# A nanobody against a RloB family protein

The target is a RloB family protein from Roseofilum.

Target sequence: MARKGKSENNLKRKKGDRKPKDYFLIVVEGKTEDQYFQSLKEELQLVTTKIEVVAASGGKSGDARKVVQEGKRLQEKEKPDRLYCVFDGDRLEFDEACKMTKDDEPIFSIPCFDLWFLLHFEYTSSPLTSEQVCDKVDRIFKKQEILKPNESYEKEKGRDYYTCLRTEQERAIKGAKRLMKEQEENDSNNPLTRVHLLVEELKKVNRR

Starting nanobody, numbered sequentially rather than by an antibody scheme: EVQLVESGGGLVQAGGSLRLSCVASGITLSMYTMAWYRQPPGNERDWVATIVAGRIFYADSVKGRFTVSRDNAKNTLYLQMNSLEPEDTATYYCWDTWNRIWGQGTLVTVSS

Here is the predicted structure of the unmutated complex.
């Protein structure tokens, strides 16, 4: 009276119940960030890591705290292994948003996320407003033929720039690291972006 | 290998002061979010303060009494604790948010 199916049943269940190794939750402020990270997620096609990208307050920006509040709410509900809140530094509530992240790593850009796009082609360490960053992005995207001469860069349109920027991503990572070091040495935080930390982390997990 | 080593804990009278140190190796401390936490005897770890990109944030219970600072040349994070109260008795830990690494902790005992 041997029940060989029990042994095979255990192996079958074990194979069918494999879970992702890690769960990363990325909460973003606007449509541009949302589209960027969705496209990065699609390129990586991770097998052992779940990535969820959520735009806070339906993509309408106005308060960096809303990004962190949504992130903490989803963190409680979904229990991710890592939470990354992505927000801009040009907002009045920026310091409170940073405080609210507590033991999670805030992924901010000062003055704004568009600085990350700029760093794909141009290094800068002089203080900038969000308008000045977007003007520089408009100019360089036209030079690179990412935008036509009669187009304008529109910060809040959610256009997918990931593929156009992909070949320059390592340059942007190097530029962001250099900028982070230079700003620390100068006791300054404008401009500054931490987006490269998240991009590198996601790529590192993919290599696993 | 990333390591965080806290020191400077000890026994102190209420109203006194202590300075804690957290020496980091294997990372450049200034590049990441660092935090101080404390664990009172028999309780959960409580957030004390965070430093990120040169900005420093404090829990309401320690604001005005505790000061975080950093010496980048020594790759060291400090917690200056003034006007200590018995309720500040805890094991104090530094935390590397990016690598998610705790130090071993240093015990602070504040006697009444």
């Amino acid at each position: 009276m041997a029940r060989k199916g029990k042994s095979e049943n255990n192996l079958k269940r074990k194979k069918g119940d494999r879970k992702p190794k890690d769960y990363f939750l990325i909460v973003v402020e606007g449509k541009t960030e949302d589209q960027y990270f969705q496209s990065l997620k699609e390129e990586l096609q991770l097998v052992t890591t779940k990535i969820e990208v959520v735009a806070a307050s339906g993509g309408k920006s106005g308060d960096a705290r809303k990004v962190v509040q949504e992130g903490k709410r989803l963190q409680e509900k979904e229990k991710p292994d890592r939470l990354y809140c992505v927000f801009d530094g040009d907002r009045l509530e920026f310091d409170e948003a940073c405080k609210m992240t507590k033991d999670d790593e805030p992924i901010f850009s000062i003055p704004c996320f568009d600085l990350w796009f700029l760093l794909h082609f141009e290094y800068t360490s002089s203080p900038l407003t969000s308008e000045q960053v977007c003007d520089k992005v408009d100019r360089i995207f036209k030079k690179q033929e990412i935008l036509k001469p009669n187009e304008s860069y529109e910060k809040e349109k959610g256009r997918d720039y990931y593929t156009c920027l992909r070949t320059e991503q390592e340059r942007a990572i190097k530029g962001a690291k250099r900028l982070m070091k230079e700003q620390e040495e100068n006791d300054s935080n404008n401009p500054l972006t931490r987006v490269h930390l998240l991009v590198e982390e996601l790529k590192k997990v993919n290599r696993r | 290998e990333v390591q965080l080593v806290e020191s400077g804990g000890g026994l102190v009278q209420a109203g006194g002061s202590l300075r804690l140190s957290c020496v980091a190796s294997g990372i450049t401390l200034s590049m990441y979010t660092m935090a101080w936490y404390r664990q009172p005897p028999g309780n959960e770890r409580d957030w004390v303060a965070t430093i990120v990109a040169g900005r420093i944030f404090y829990a309401d219970s320690v604001k005005g009494r505790f000061t975080v600072s950093r010496d980048n040349a020594k790759n060291t994070l400090y917690l200056q604790m003034n006007s200590l109260e018995p309720e500040d008795t805890a094991t104090y830990y530094c935390w590397d948010t990016w690598n998610r690494i705790w130090g071993q902790g240093t015990l602070v005992t504040v006697s009444s």

Every structure and every effect on binding described here comes from computational prediction, not from measurement.

## CDR1 and the aromatic side chain of CDR2

Trial 1 makes T33→I + F57→Y and is predicted to bind worse than the starting design, which remains the template, the best design so far. In CDR1, T33 hydrogen-bonds to target E105 and R194, whereas isoleucine only rests against target P106 and R194. In CDR2, Y57 keeps the phenylalanine's contacts with target D95, C98 and K99 and adds a hydrogen bond to D95. Losing the threonine hydroxyl seems the likelier cost, though the pair does not isolate it.

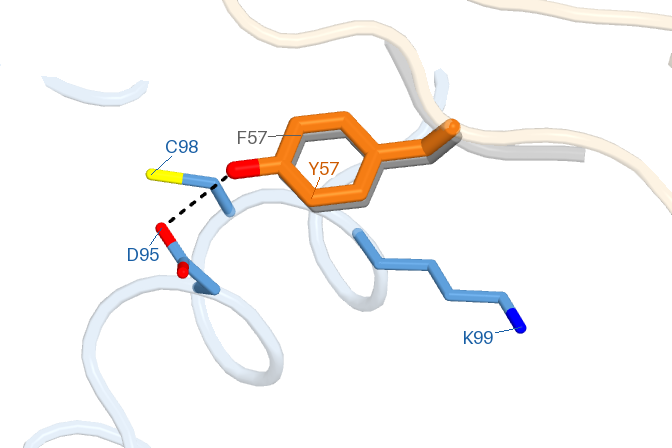
F57→Y beside target D95, C98 and K99, with the old side chain gray, the new one orange and target residues blue. Each close-up shows one of several predicted models, with close polar atoms joined by dashes; only those that persist from model to model count as bonds in the text.

In trial 2, F57→D alone is far inferior by the score, and the nanobody can no longer be placed reliably. Aspartate probably covers too little of the helix bearing target D95, C98 and K99, and its charge may repel D95.

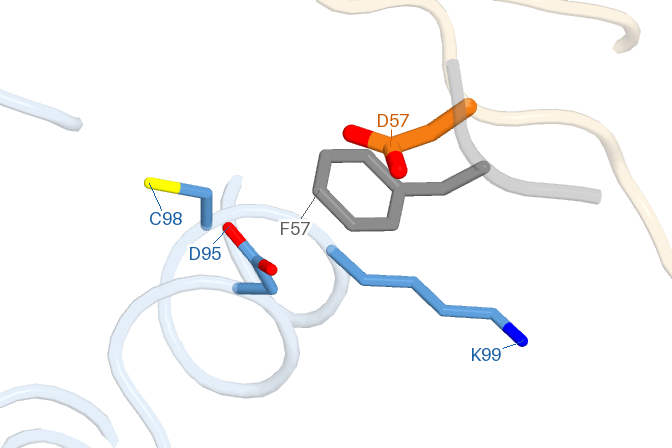
F57→D with target D95, C98 and K99.

## The flanks of CDR1 and CDR3

Trial 3, S30→A + R100→D, is expected to hurt greatly. In the template, S30 of CDR1 touches target E184, and R100 of CDR3 lies against target R82 despite their like charges. Reversing that charge looks attractive, but target D103 and D104 are also nearby and could repel an aspartate. With no dependable model of this complex, the cause stays uncertain.

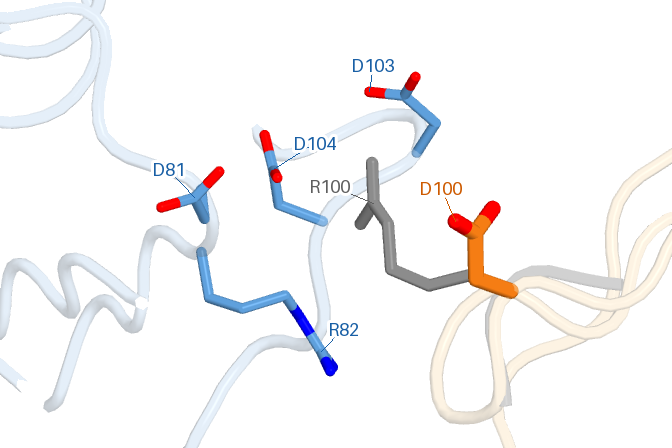
R100→D laid onto the template's pose, near target D81, R82, D103 and D104.

Trial 4 combines Y32→F + F57→D, and the variant is predicted to bind far worse. Its placement is again unresolved. Y32 of CDR1 only grazes target E105 and L197 in the template. Since F57→D causes a large drop by itself, the value of the tyrosine hydroxyl remains unknown.

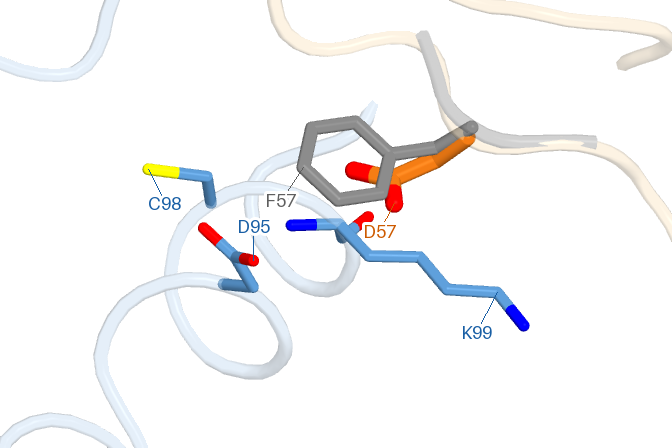
F57→D superimposed on the template's pose, with target D95, C98 and K99.

## The tips of CDR2 and CDR3

With V52→I + G54→R, trial 5 is superior by the score and becomes the template. In CDR2, V52 contacts target F108, and the longer isoleucine also reaches P106 and R194. G54 has no lasting contact, while arginine meets target D187 and S188 and forms a salt bridge with D187. Fuller packing and the new charge pair may both contribute.

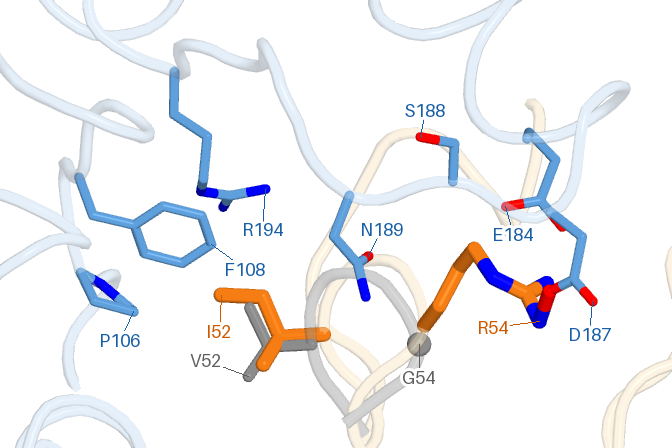
V52→I + G54→R among target P106, F108, D187, S188 and R194.

Trial 6, A53→V + W98→T, is expected to help, and both mutations are carried forward. In CDR2, A53 merely brushes target E184 and L192, while valine settles against L192. In CDR3, W98 spreads over target Y84, E105, I107, L197 and E201, and its backbone bonds to R82. Threonine keeps only E105 and L197, but hydrogen-bonds to E105 through both backbone and side chain. Binder R54 also gains a salt bridge to target E184. Well-placed polar bonds may make up for the lost bulk, although valine could equally account for the gain.

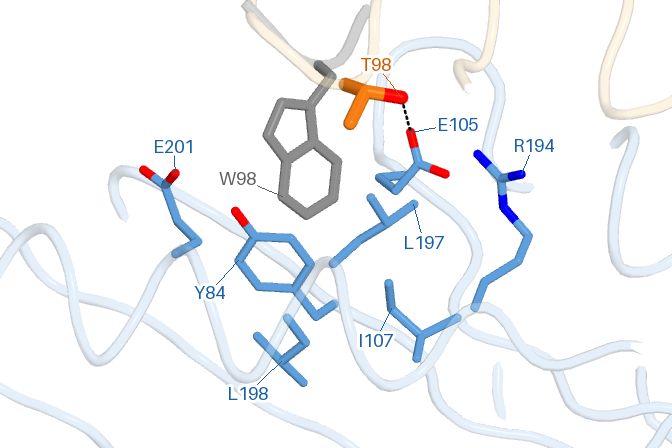
W98→T with target Y84, E105, I107, L197 and E201.

The mutations of trial 7, S30→A + R100→K, give a design far inferior by the score. A30 still touches target E184, and K100 stays against target R82 while bonding to the backbone of D103. Binder T98 loses its backbone bond to target E105, but these modest changes hardly explain so large a drop.

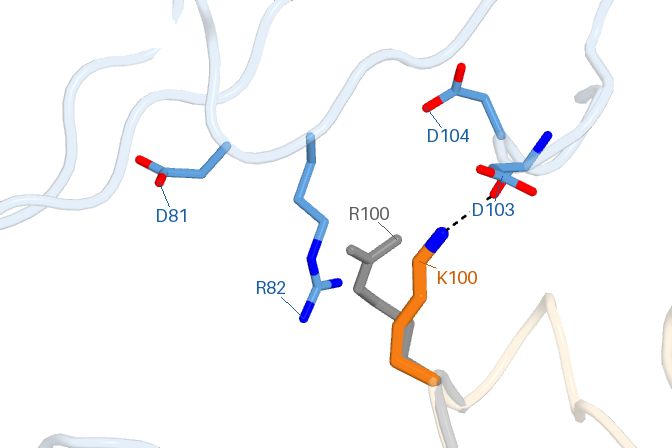
R100→K near target D81, R82, D103 and D104.

## CDR2 and the target's F94 and F108

Trial 8 tests R55→L alone; it is predicted to bind better and becomes the template. Arginine touches target F94 and forms a salt bridge with D95. Leucine gives up that bridge and nestles against target F94, F108 and N189. Nearby, binder V53 gains target M180 and E184, and binder R54 trades its salt bridge with E184 for a bond to that residue's backbone. Covering the two aromatic rings appears to be worth more than the lost charge pairs.

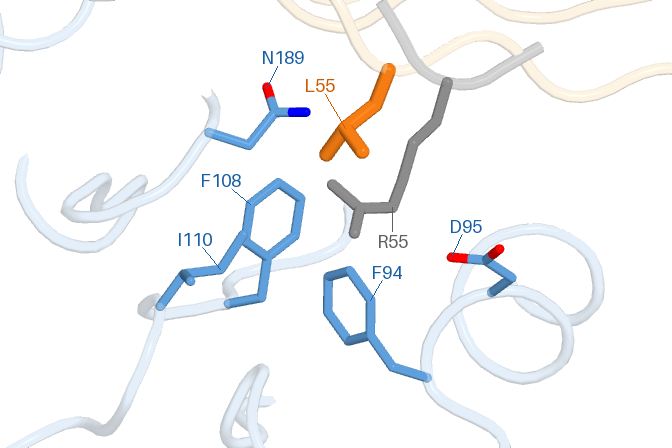
R55→L with target F94, D95, F108 and N189.

In trial 9, I52→L is expected to hurt badly. Both isomers contact target P106, F108 and R194, so their own partners do not explain the result. However, binder V53 loses target M180 and E184, and binder R54 loses its bond to the E184 backbone. Isoleucine's branching close to the backbone may hold the loop in a more suitable shape.

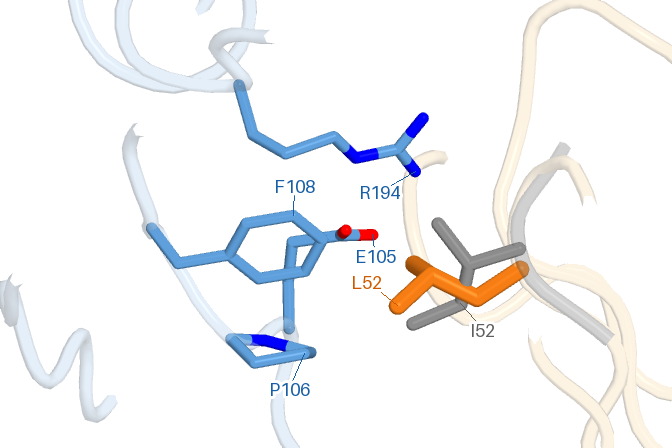
I52→L beside target E105, P106, F108 and R194.

## Around the target's acidic loop

Trial 10, S30→K + T33→N, is inferior by the score. S30 now only skims target E184, and lysine finds no stable partner. N33 keeps a hydrogen bond to target E105 but lacks threonine's bond to R194. Binder Y32 gains target M180 and E184 while binder M31 loses K177 and M180, suggesting a less favorable seating of CDR1.

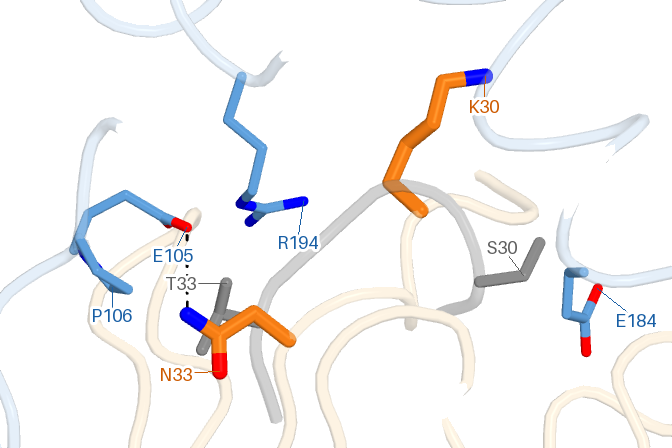
S30→K + T33→N with target E105, P106, E184 and R194.

F57→L + T97→H, in trial 11, is predicted to bind much worse. No trustworthy pose emerges. Leucine may not replace the flat ring against target D95, C98 and K99, or histidine may crowd the place where T97 of CDR3 meets target D104 and E105.

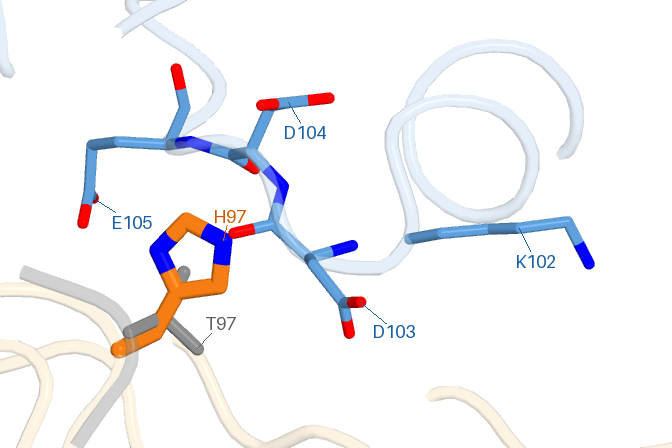
T97→H beside target K102, D103, D104 and E105.

## The aromatic patch and the helix facing CDR1

Trial 12 pairs I52→L + L55→Q and is far inferior by the score. L52 keeps target P106 and F108 but exchanges R194 for C98. Q55 hydrogen-bonds to target D95 and abandons F94, F108 and N189. Uncovering those rings is plausibly costly, but I52→L alone already gives a large drop.

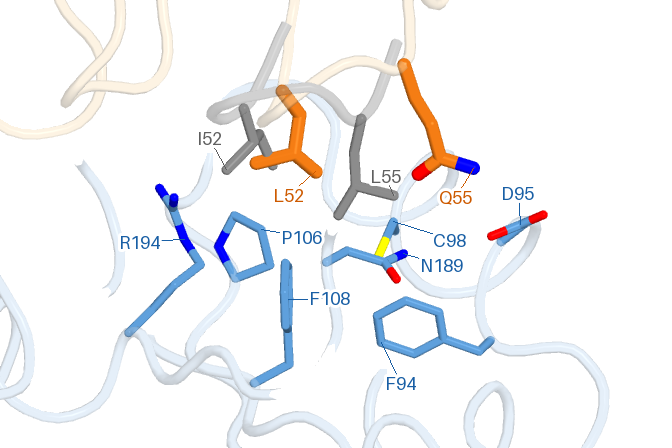
I52→L + L55→Q among target F94, D95, C98, P106, F108, N189 and R194.

In trial 13, M31→D + L55→Y is expected to hurt. M31 of CDR1 lies along the helix carrying target K177, M180 and K181, whereas the short, charged aspartate scarcely reaches the target. Y55 retains leucine's partners and adds target I110, though binder V53 and R54 lose contacts with target E184. Either the missing methionine or the bulkier ring could be responsible.

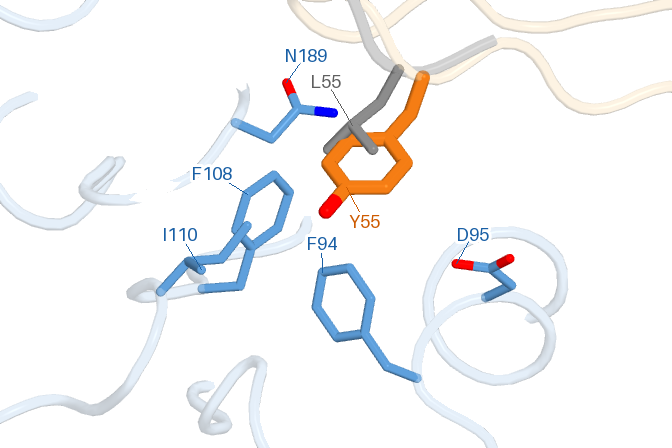
L55→Y with target F94, F108, I110 and N189.

## CDR1 and the target's E105 and R194

Trial 14 introduces M31→S + T33→Q, and the design is predicted to bind far worse. Of methionine's helix contacts, serine keeps only a faint one with target M180. Q33 still bonds to target R194, but its other hydrogen bond moves from E105 to the D104 backbone. Binder T97 and T98 also lose contacts, so the longer side chain may disturb CDR3.

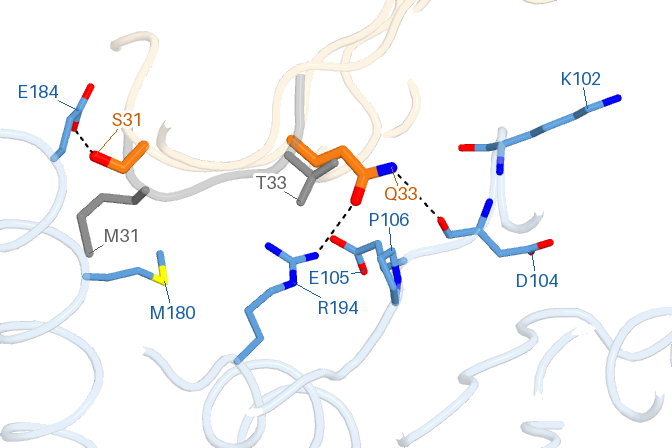
M31→S + T33→Q with target D104, E105, M180 and R194.

T33→H, tested alone in trial 15, is inferior by the score. Histidine bonds to target E105 and touches P106, but the bond to R194 disappears. The nanobody shifts, and its M31 leaves target K177 and M180. A small hydroxyl-bearing residue seems to fit this polar site better than a ring.

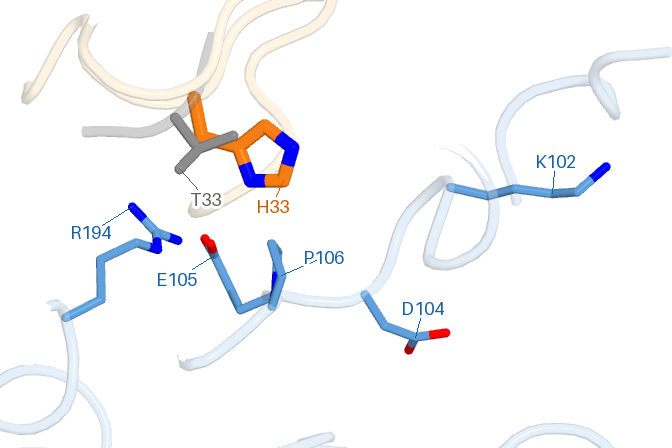
T33→H near target D104, E105, P106 and R194.

## What this target wants from a binder

The best design is that of trial 8, carrying V52→I + A53→V + G54→R + R55→L + W98→T. It is predicted to bind far better than the start, and its interface is modelled with confidence.

Final sequence: EVQLVESGGGLVQAGGSLRLSCVASGITLSMYTMAWYRQPPGNERDWVATIIVRLIFYADSVKGRFTVSRDNAKNTLYLQMNSLEPEDTATYYCWDTTNRIWGQGTLVTVSS

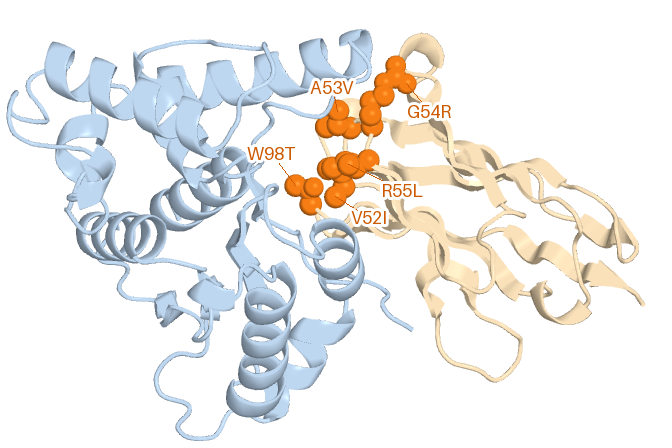
The whole final complex, with the target pale blue, the binder pale orange and side chains that differ from the start as orange spheres.

The predictions favor a largely hydrophobic CDR2: I52 against target P106 and F108, L55 over target F94 and F108, and the F57 ring on the helix at target D95, C98 and K99. Single mutations support all three choices. V53 against target L192 and R54 paired with target D187 are also favored, though each arrives alongside another mutation.

Around target E105, the predictions prefer small polar side chains: binder T33, which also bonds to target R194, and, less certainly, binder T98. Every replacement of T33 gives a lower-ranked design, and paired mutations suggest keeping the long, nonpolar M31 against target M180.

The clearest things to avoid in the binder are aspartate at 57, leucine at 52 and histidine at 33. Changes at S30, T97 and R100 appear only in unfavorable pairs, so they call for caution. Even a conservative mutation that preserves its own contacts can sharply weaken predicted binding.